# Substitutions in a minibinder against a Spirochaetota ferredoxin domain protein

The target is a (2Fe-2S) ferredoxin domain-containing protein from Spirochaetota.

Target sequence: MEQKAEKHRITICMGSSCFSRGNSVNAELVQRLIQEGKIRAELQDAEVTGTLCEGLCKDGPIVIIDGIIHRQVTPMVLQDLLTSSNRVRERA

Starting binder sequence: GPKFSWSELAILLAELAKLLARLAKQLGDEENEKKFKEIEEKAKAVKSDKELAKLVKEFKRRLRRFGKKNKLGKGNVVYVLGVTFIEQYEAMS

Predicted complex (target, then binder):
């Protein structure tokens, strides 16, 4: 049995409301953080994809990290989510 | 469930083309910057699903050329979002 964890996943909502309200900027931020090596180490090789979200756009911008839905994601919030490791805990 | 209307998809295409034009500018690819800005403006002017379908085919060809020229793939987020749009659009038709 391999100990290799499944690849982490970052999903950016591409709904037109989410995109115009900040996820276009968020997409560029994810790319920059990966290219500059500033993203958390476990996310450096994350699979990044888009989705056409349904029913969530009023809470947008929406970004999903490893299945966890993050709402109202400004670029500042996203940078913290993707670079901070010491104060972020997954809630059960 | 509800499907996206062609007008909503045209708005999304305009936003994606705008983002790709900015990426092309950052890469120093003036030709593709211009072409993506043209696609953005065409997307804002789309008046039917037939016009949108034609424009999406143009966008697909342009995105493929852009990606090949600049060696873009799964490691480029903006490029991946463009590819995702095309895949989602074709799945709806």
């Amino acid at each position: 049995m391999e100990q290799k964890a499944e690849k982490h996943r970052i999903t950016i909502c591409m709904g037109s409301s989410c995109f115009s309200r900040g996820n276009s900027v968020n997409a560029e931020l994810v790319q920059r953080l990966i290219q500059e090596g500033k993203i958390r180490a476990e996310l450096q090789d994350a699979e990044v994809t888009g989705t056409l979200c349904e029913g969530l756009c009023k809470d947008g911008p929406i970004v999903i990290i490893d299945g966890i839905i993050h709402r109202q994601v400004t670029p500042m919030v996203l940078q913290d989510l993707l670079t901070s490791s010491n104060r972020v805990r997954e809630r059960a | 469930g509800p499907k996206f209307s062609w007008s909503e998809l045209a708005i999304l295409l305009a936003e994606l083309a705008k983002l790709l034009a900015r990426l092309a500018k950052q890469l120093g690819d003036e030709e593709n910057e211009k072409k993506f800005k043209e696609i953005e403006e065409k997307a804002k002017a789309v008046k039917s699903d037939k016009e949108l379908a034609k424009l999406v085919k143009e966008f697909k060809r342009r995105l493929r050329r852009f990606g090949k020229k600049n060696k873009l793939g799964k490691g480029n987020v903006v490029y991946v979002l463009g590819v995702t749009f095309i895949e989602q659009y074709e799945a709806m038709s």

Nothing here is measured in a lab: both the structures and the effect of each substitution are computed predictions.

## Helix 4 along the target's strand

As a result of changing binder Thr84 to Asp, predicted affinity increases. On helix 4, Thr84 rests against target Met14 and Gly50. Asp gives up Met14 but hydrogen bonds to the Gly50 backbone, as binder Gln88 now does too. A carboxylate is a good acceptor for an exposed backbone NH, which probably explains the gain. This mutant becomes the baseline, the design on which further substitutions are made.

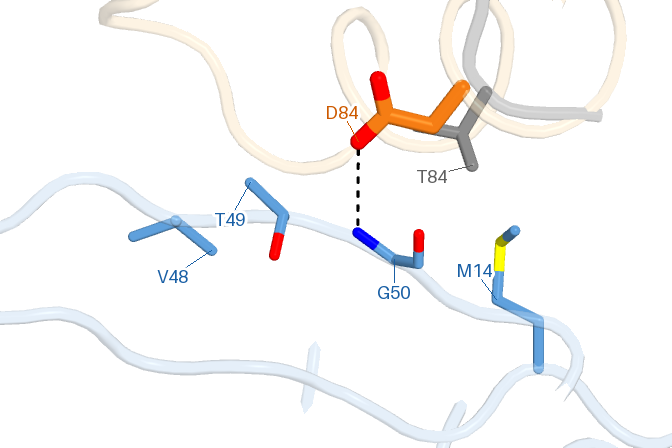
Thr84 to Asp near target Met14 and Gly50, with the old side chain gray, the new one orange and target residues blue. Each close-up shows one of several predicted models, with close polar atoms joined by dashes; only those that persist from model to model count as bonds in the text.

Gln88 to Ala versus the baseline is a tie in predicted binding. Gln88 hydrogen bonds to the backbone of target Gly50 and Leu52 and lies against Thr51 and Leu52, while Ala keeps only a nonpolar contact with Leu52. Those bonds apparently add little, perhaps because water replaces them easily. Gln88 stays.

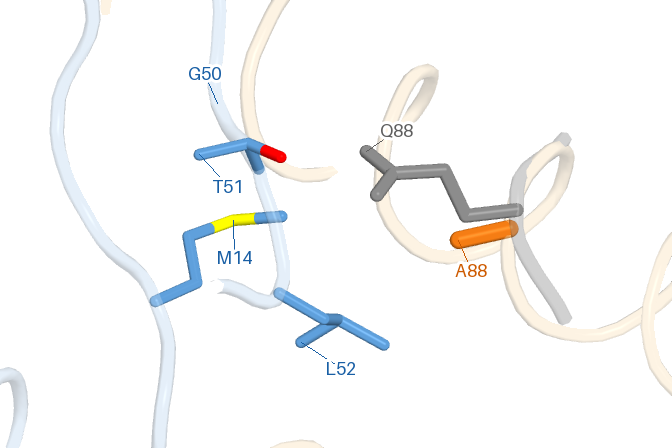
Gln88 to Ala beside target Gly50, Thr51 and Leu52.

## Facing the target's helix

The mutant with Leu16 to Tyr and Val77 to Ile is one to drop, as it is predicted to bind far worse. On helix 1, Tyr16 keeps leucine's contact with target Phe19 and adds Met14. On helix 4, Ile77 retains target Val30, Gln31 and Val48 but loses Ala27, and binder Val78 loses its backbone hydrogen bond to Gln31. Extra bulk may disturb the fit, though either substitution could be responsible.

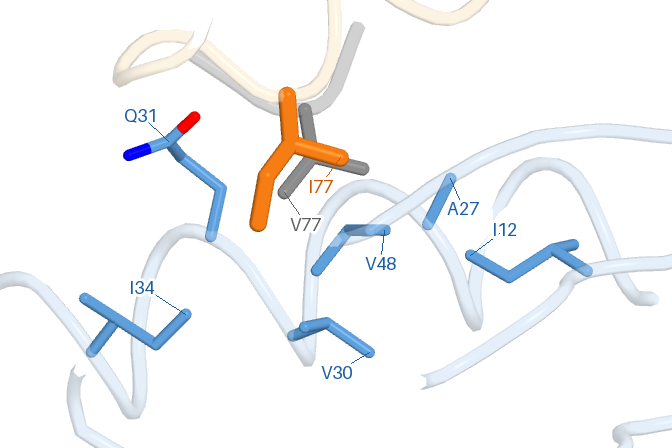
Val77 to Ile among target Ala27, Val30, Gln31 and Val48.

Modeling suggests that with Arg22 to Ala and Phe85 to Leu, the binder loses much of its affinity. Ala cannot make the salt bridge from Arg22 to target Glu28, and the Val78 backbone bond disappears again. Binder position 85 only grazes target Met14 with either residue. The lost charge pair is the likelier cause, but it is not tested alone. Neither substitution is kept.

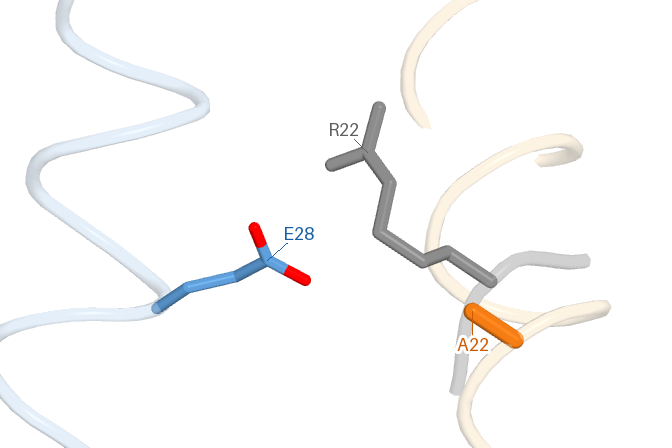
Arg22 to Ala opposite target Glu28.

For Asn76 to Tyr with Val78 to Ile, the predicted outcome is a gain of affinity. In the binder's loop, Tyr76 trades a hydrogen bond to target Gln31 for glancing contact with Gln31 and Gln35. Ile78 keeps valine's backbone bond and now fits against target Ala27, Glu28 and Gln31, while binder Lys74 reaches target Asp45. Isoleucine's extra carbon plausibly fills a gap, although the gain belongs to the pair. Both enter the baseline.

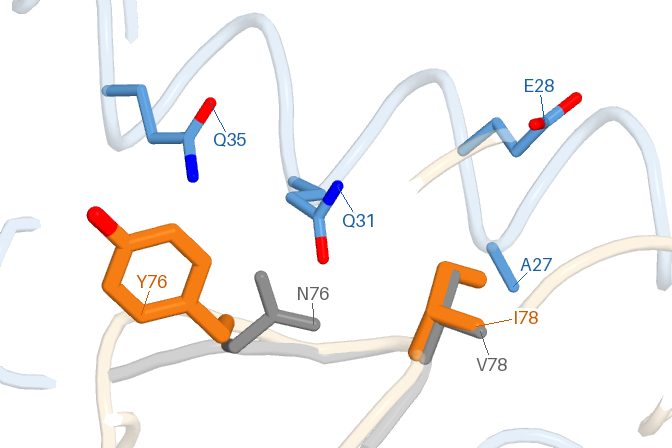
Val78 to Ile and Asn76 to Tyr along target Ala27, Glu28, Gln31 and Gln35.

As a result of Leu12 to Val and Ile78 to Lys, computed affinity falls sharply. The shorter Val12 loses leucine's hold on target Met14 and Phe19. Lys78 forms a salt bridge with target Glu28 but gives up the packing and backbone bond of isoleucine, and the binder shifts on the target. A new charge pair seems unable to make up for these losses, and the baseline stands.

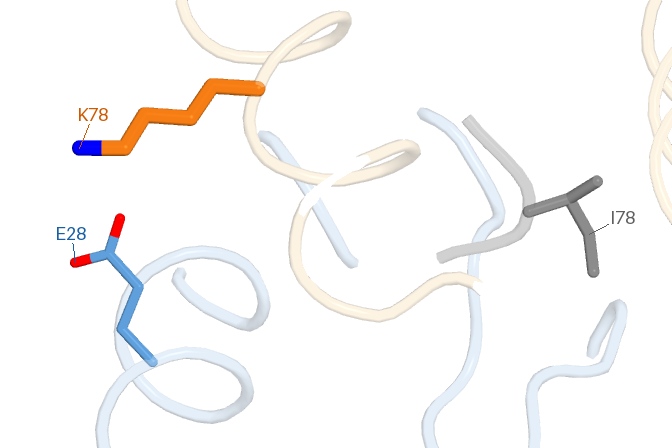
Ile78 to Lys near target Glu28, with the old binder laid onto the new pose.

Tyr76 to Phe with Ile78 to Leu, set against the baseline, leaves the predicted advantage with the baseline. Both new residues keep the same target partners, so their own contacts do not explain the decline. Binder Lys74 does lose target Asp45, which may reflect a subtle change in how the loop sits. The pair is discarded.

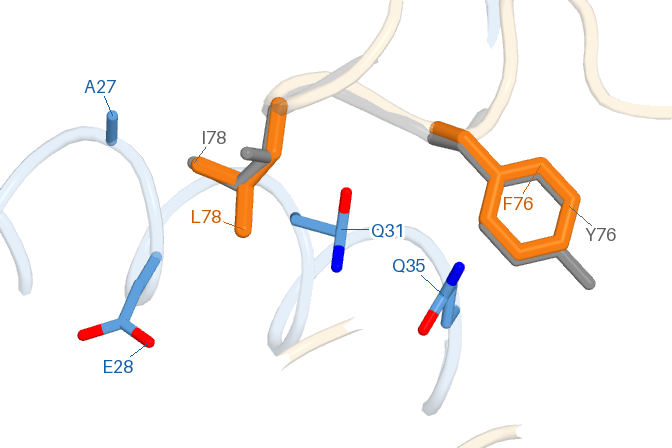
Ile78 to Leu and Tyr76 to Phe beside target Ala27, Glu28, Gln31 and Gln35.

The mutant combining Leu23 to Lys and Ile78 to Thr is dropped, with far weaker binding expected. Binder position 23 only skims target Gln31 before and after. Thr78 is left with a faint Gln31 contact, having lost the backbone bond and the fit against target Ala27 and Glu28. A smaller, polar side chain probably covers this patch poorly, though Lys23 may contribute.

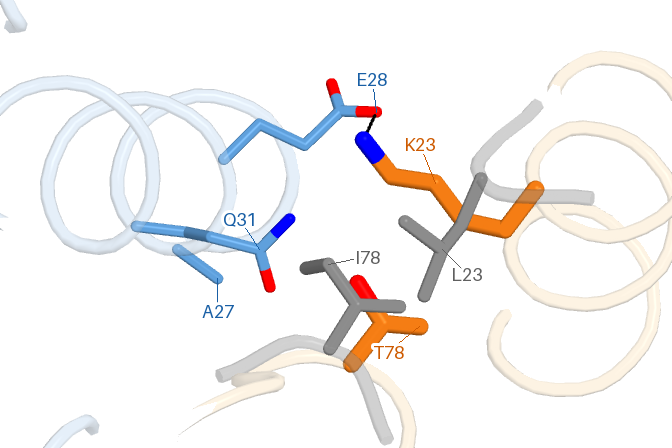
Ile78 to Thr and Leu23 to Lys near target Ala27, Glu28 and Gln31.

Modeling suggests that with Val77 to Tyr and Ile78 to Tyr, the binder suffers a large loss of affinity. The original residues sit closely around target Gln31, each making a backbone hydrogen bond to it. The mutant cannot be placed reliably on the target, so crowding by the two rings is only a guess. Val77 and Ile78 remain.

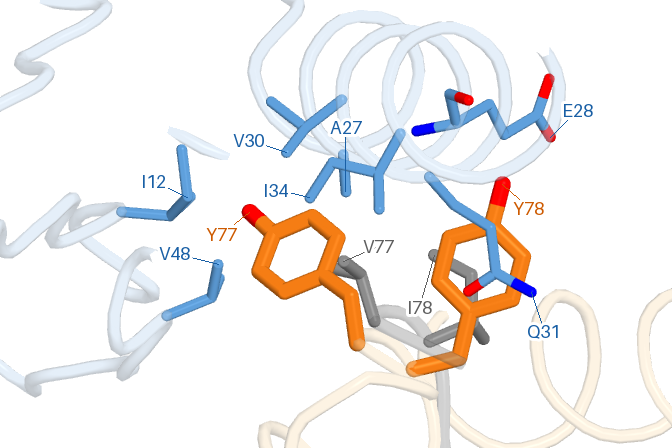
Val77 to Tyr and Ile78 to Tyr with target Ala27, Val30, Gln31 and Val48.

## The binder's N-terminal region and the loop before helix 4

For Phe4 to Pro, the predicted outcome is no real change in affinity. Phe4, in a binder loop, lies against target Leu52 and Glu54, whereas Pro only brushes Leu52. The ring appears to contribute little, and the baseline is unchanged.

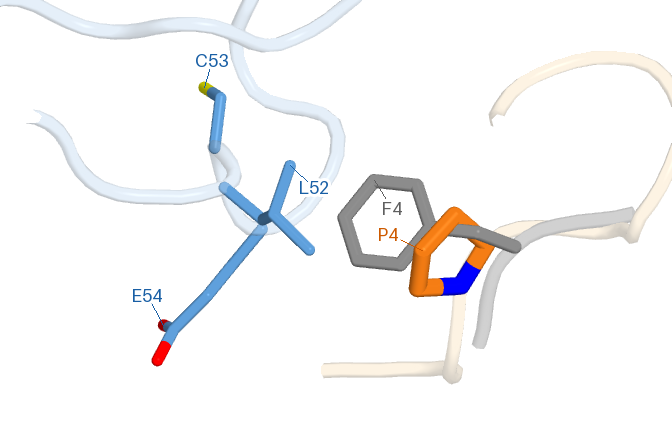
Phe4 to Pro beside target Leu52, Cys53 and Glu54.

As a result of Leu12 to Thr and Gly75 to Thr, modeled affinity rises. Thr12 preserves leucine's contacts with target Met14 and Phe19 and adds hydrogen bonds to the backbone of Met14 and Ser16. With both a methyl and a hydroxyl, threonine may suit this mixed surface in a way the similarly shaped valine cannot. Where Gly75 hardly met the target, Thr75 leans on target Ile34 and makes a backbone hydrogen bond to Gln35. Binder Lys74 loses target Asp45 here too, so that contact seems dispensable. Both substitutions join the baseline.

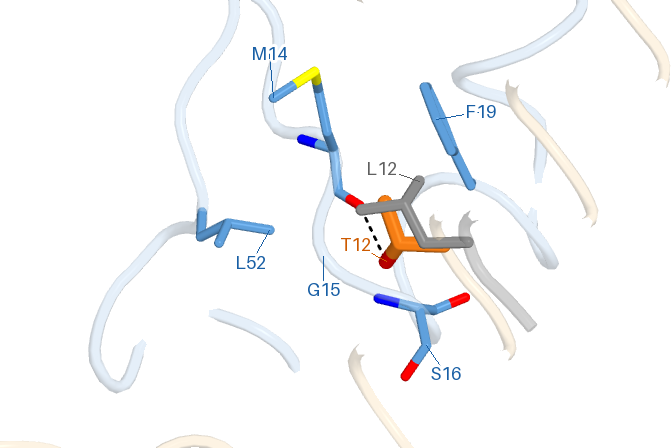
Leu12 to Thr among target Met14, Gly15, Ser16 and Phe19.

Comparing Thr12 to Leu plus Tyr76 to His with the baseline, predicted binding favors the baseline. Leu12 still meets target Met14 and Phe19 but lacks threonine's hydrogen bonds. His76 loosens tyrosine's contact with target Gln35, and binder Thr75 loses its bond to that residue. This fits a useful hydroxyl at position 12 without isolating it. Neither substitution is carried forward.

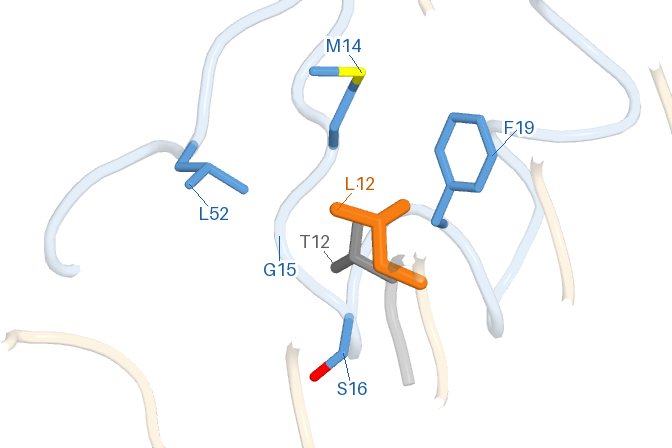
Thr12 to Leu among target Met14, Gly15, Ser16 and Phe19.

## Around target Leu52

The Gln88 to His mutant brings no predicted gain or loss. His keeps the hydrogen bond to target Gly50 and the contact with Thr51, while exchanging the Leu52 backbone bond for packing. As with alanine, the position looks tolerant. Gln88 is retained.

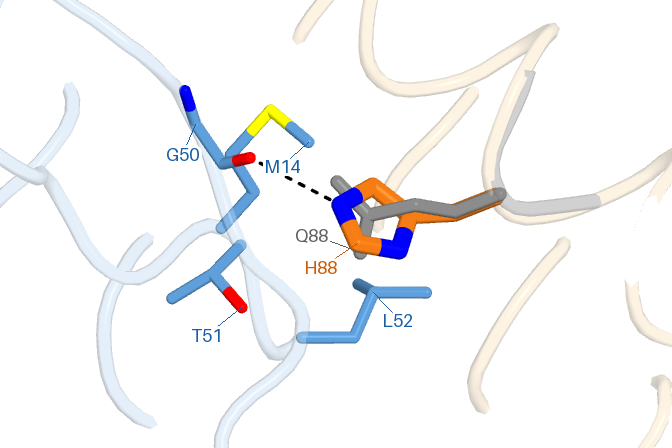
Gln88 to His beside target Gly50, Thr51 and Leu52.

Modeling suggests that with Phe4 to Pro on the current baseline, the binder retains its affinity. Packing against target Leu52 gives way to slight contact with Leu52 and Glu54, again at no apparent cost. Phe4 stays.

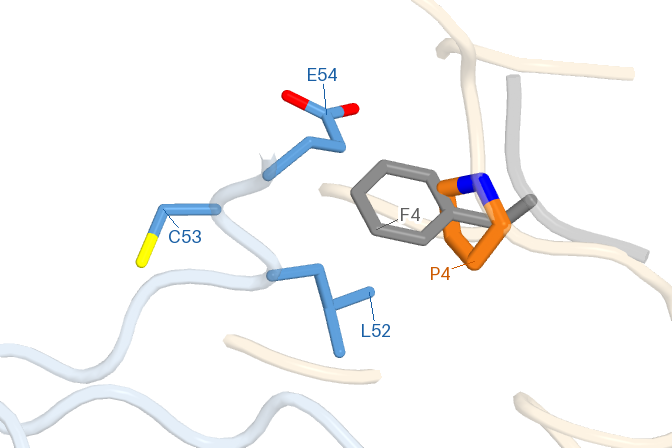
Phe4 to Pro near target Leu52, Cys53 and Glu54.

## The binder's loop near target Ile34 and Lys7

For Ser7 to Glu with Thr75 to Gly, the predicted outcome is about the same affinity. Binder position 7 has no lasting target contact either way, while Gly75 gives up target Ile34 and the bond to Gln35. Unless Glu7 compensates, this suggests that Thr12 supplies most of the earlier gain from the two threonines. The baseline is kept.

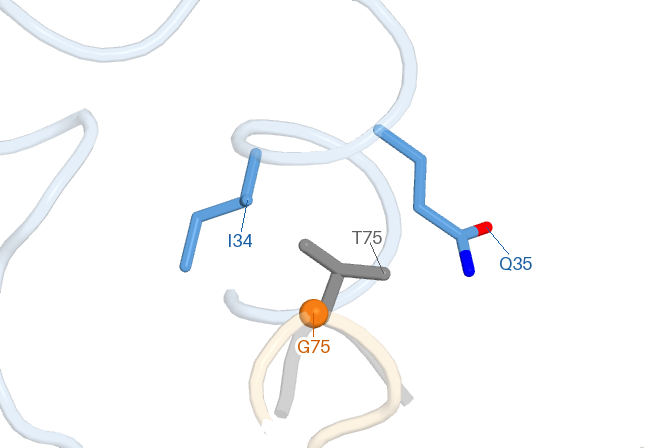
Thr75 to Gly beside target Ile34 and Gln35.

After changing Lys74 to Glu, predicted affinity holds. Binder Lys74 sits near the like charge of target Lys7, so reversing it might be expected to help. However, Glu74 makes only marginal contact with Lys7, and water may screen these loop charges. The substitution is not adopted.

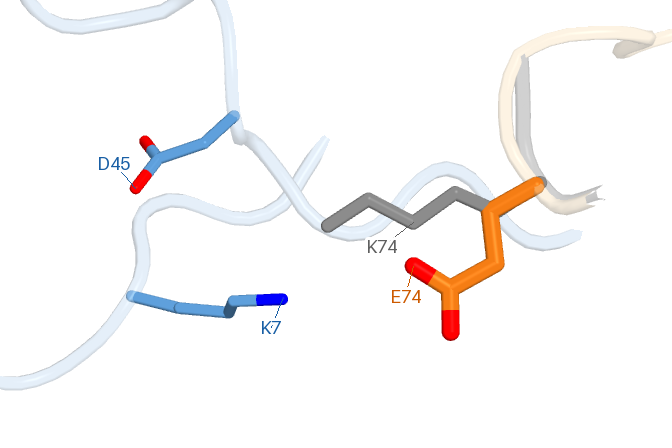
Lys74 to Glu near target Lys7 and Asp45.

## The interface as a whole

The best design carries Leu12 to Thr, Gly75 to Thr, Asn76 to Tyr, Val78 to Ile and Thr84 to Asp. It is predicted to bind far better than the start, with a confidently modeled interface.

Final binder sequence: GPKFSWSELAITLAELAKLLARLAKQLGDEENEKKFKEIEEKAKAVKSDKELAKLVKEFKRRLRRFGKKNKLGKTYVIYVLGVDFIEQYEAMS

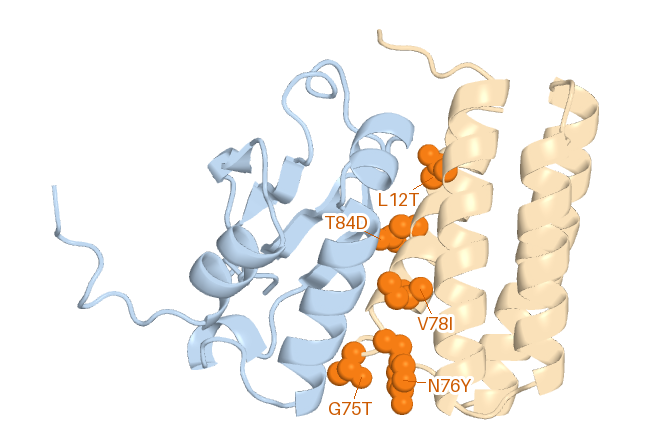
The whole final complex, with the target pale blue, the binder pale orange and side chains that differ from the start as orange spheres.

The predictions favor short polar side chains that bond to the target's backbone: Asp84 at target Gly50, the one gain isolated by a single substitution, and probably Thr12 at target Met14 and Ser16. Alongside them, binder Leu16 and Leu81 cover the hydrophobic target residues Met14 and Phe19. Against the target's helix, the predictions favor compact, branched Val77 and Ile78 with their backbone bonds to target Gln31, Tyr76 next to them, and a positive Arg22 opposite target Glu28.

Binder positions 4, 74, 75 and 88 tolerate the alternatives tried. Judging from paired substitutions, the changes to avoid are added bulk at 16 and 77, removal of the Arg22 charge, Val at 12, and Lys, Thr, Leu or Tyr in place of Ile78.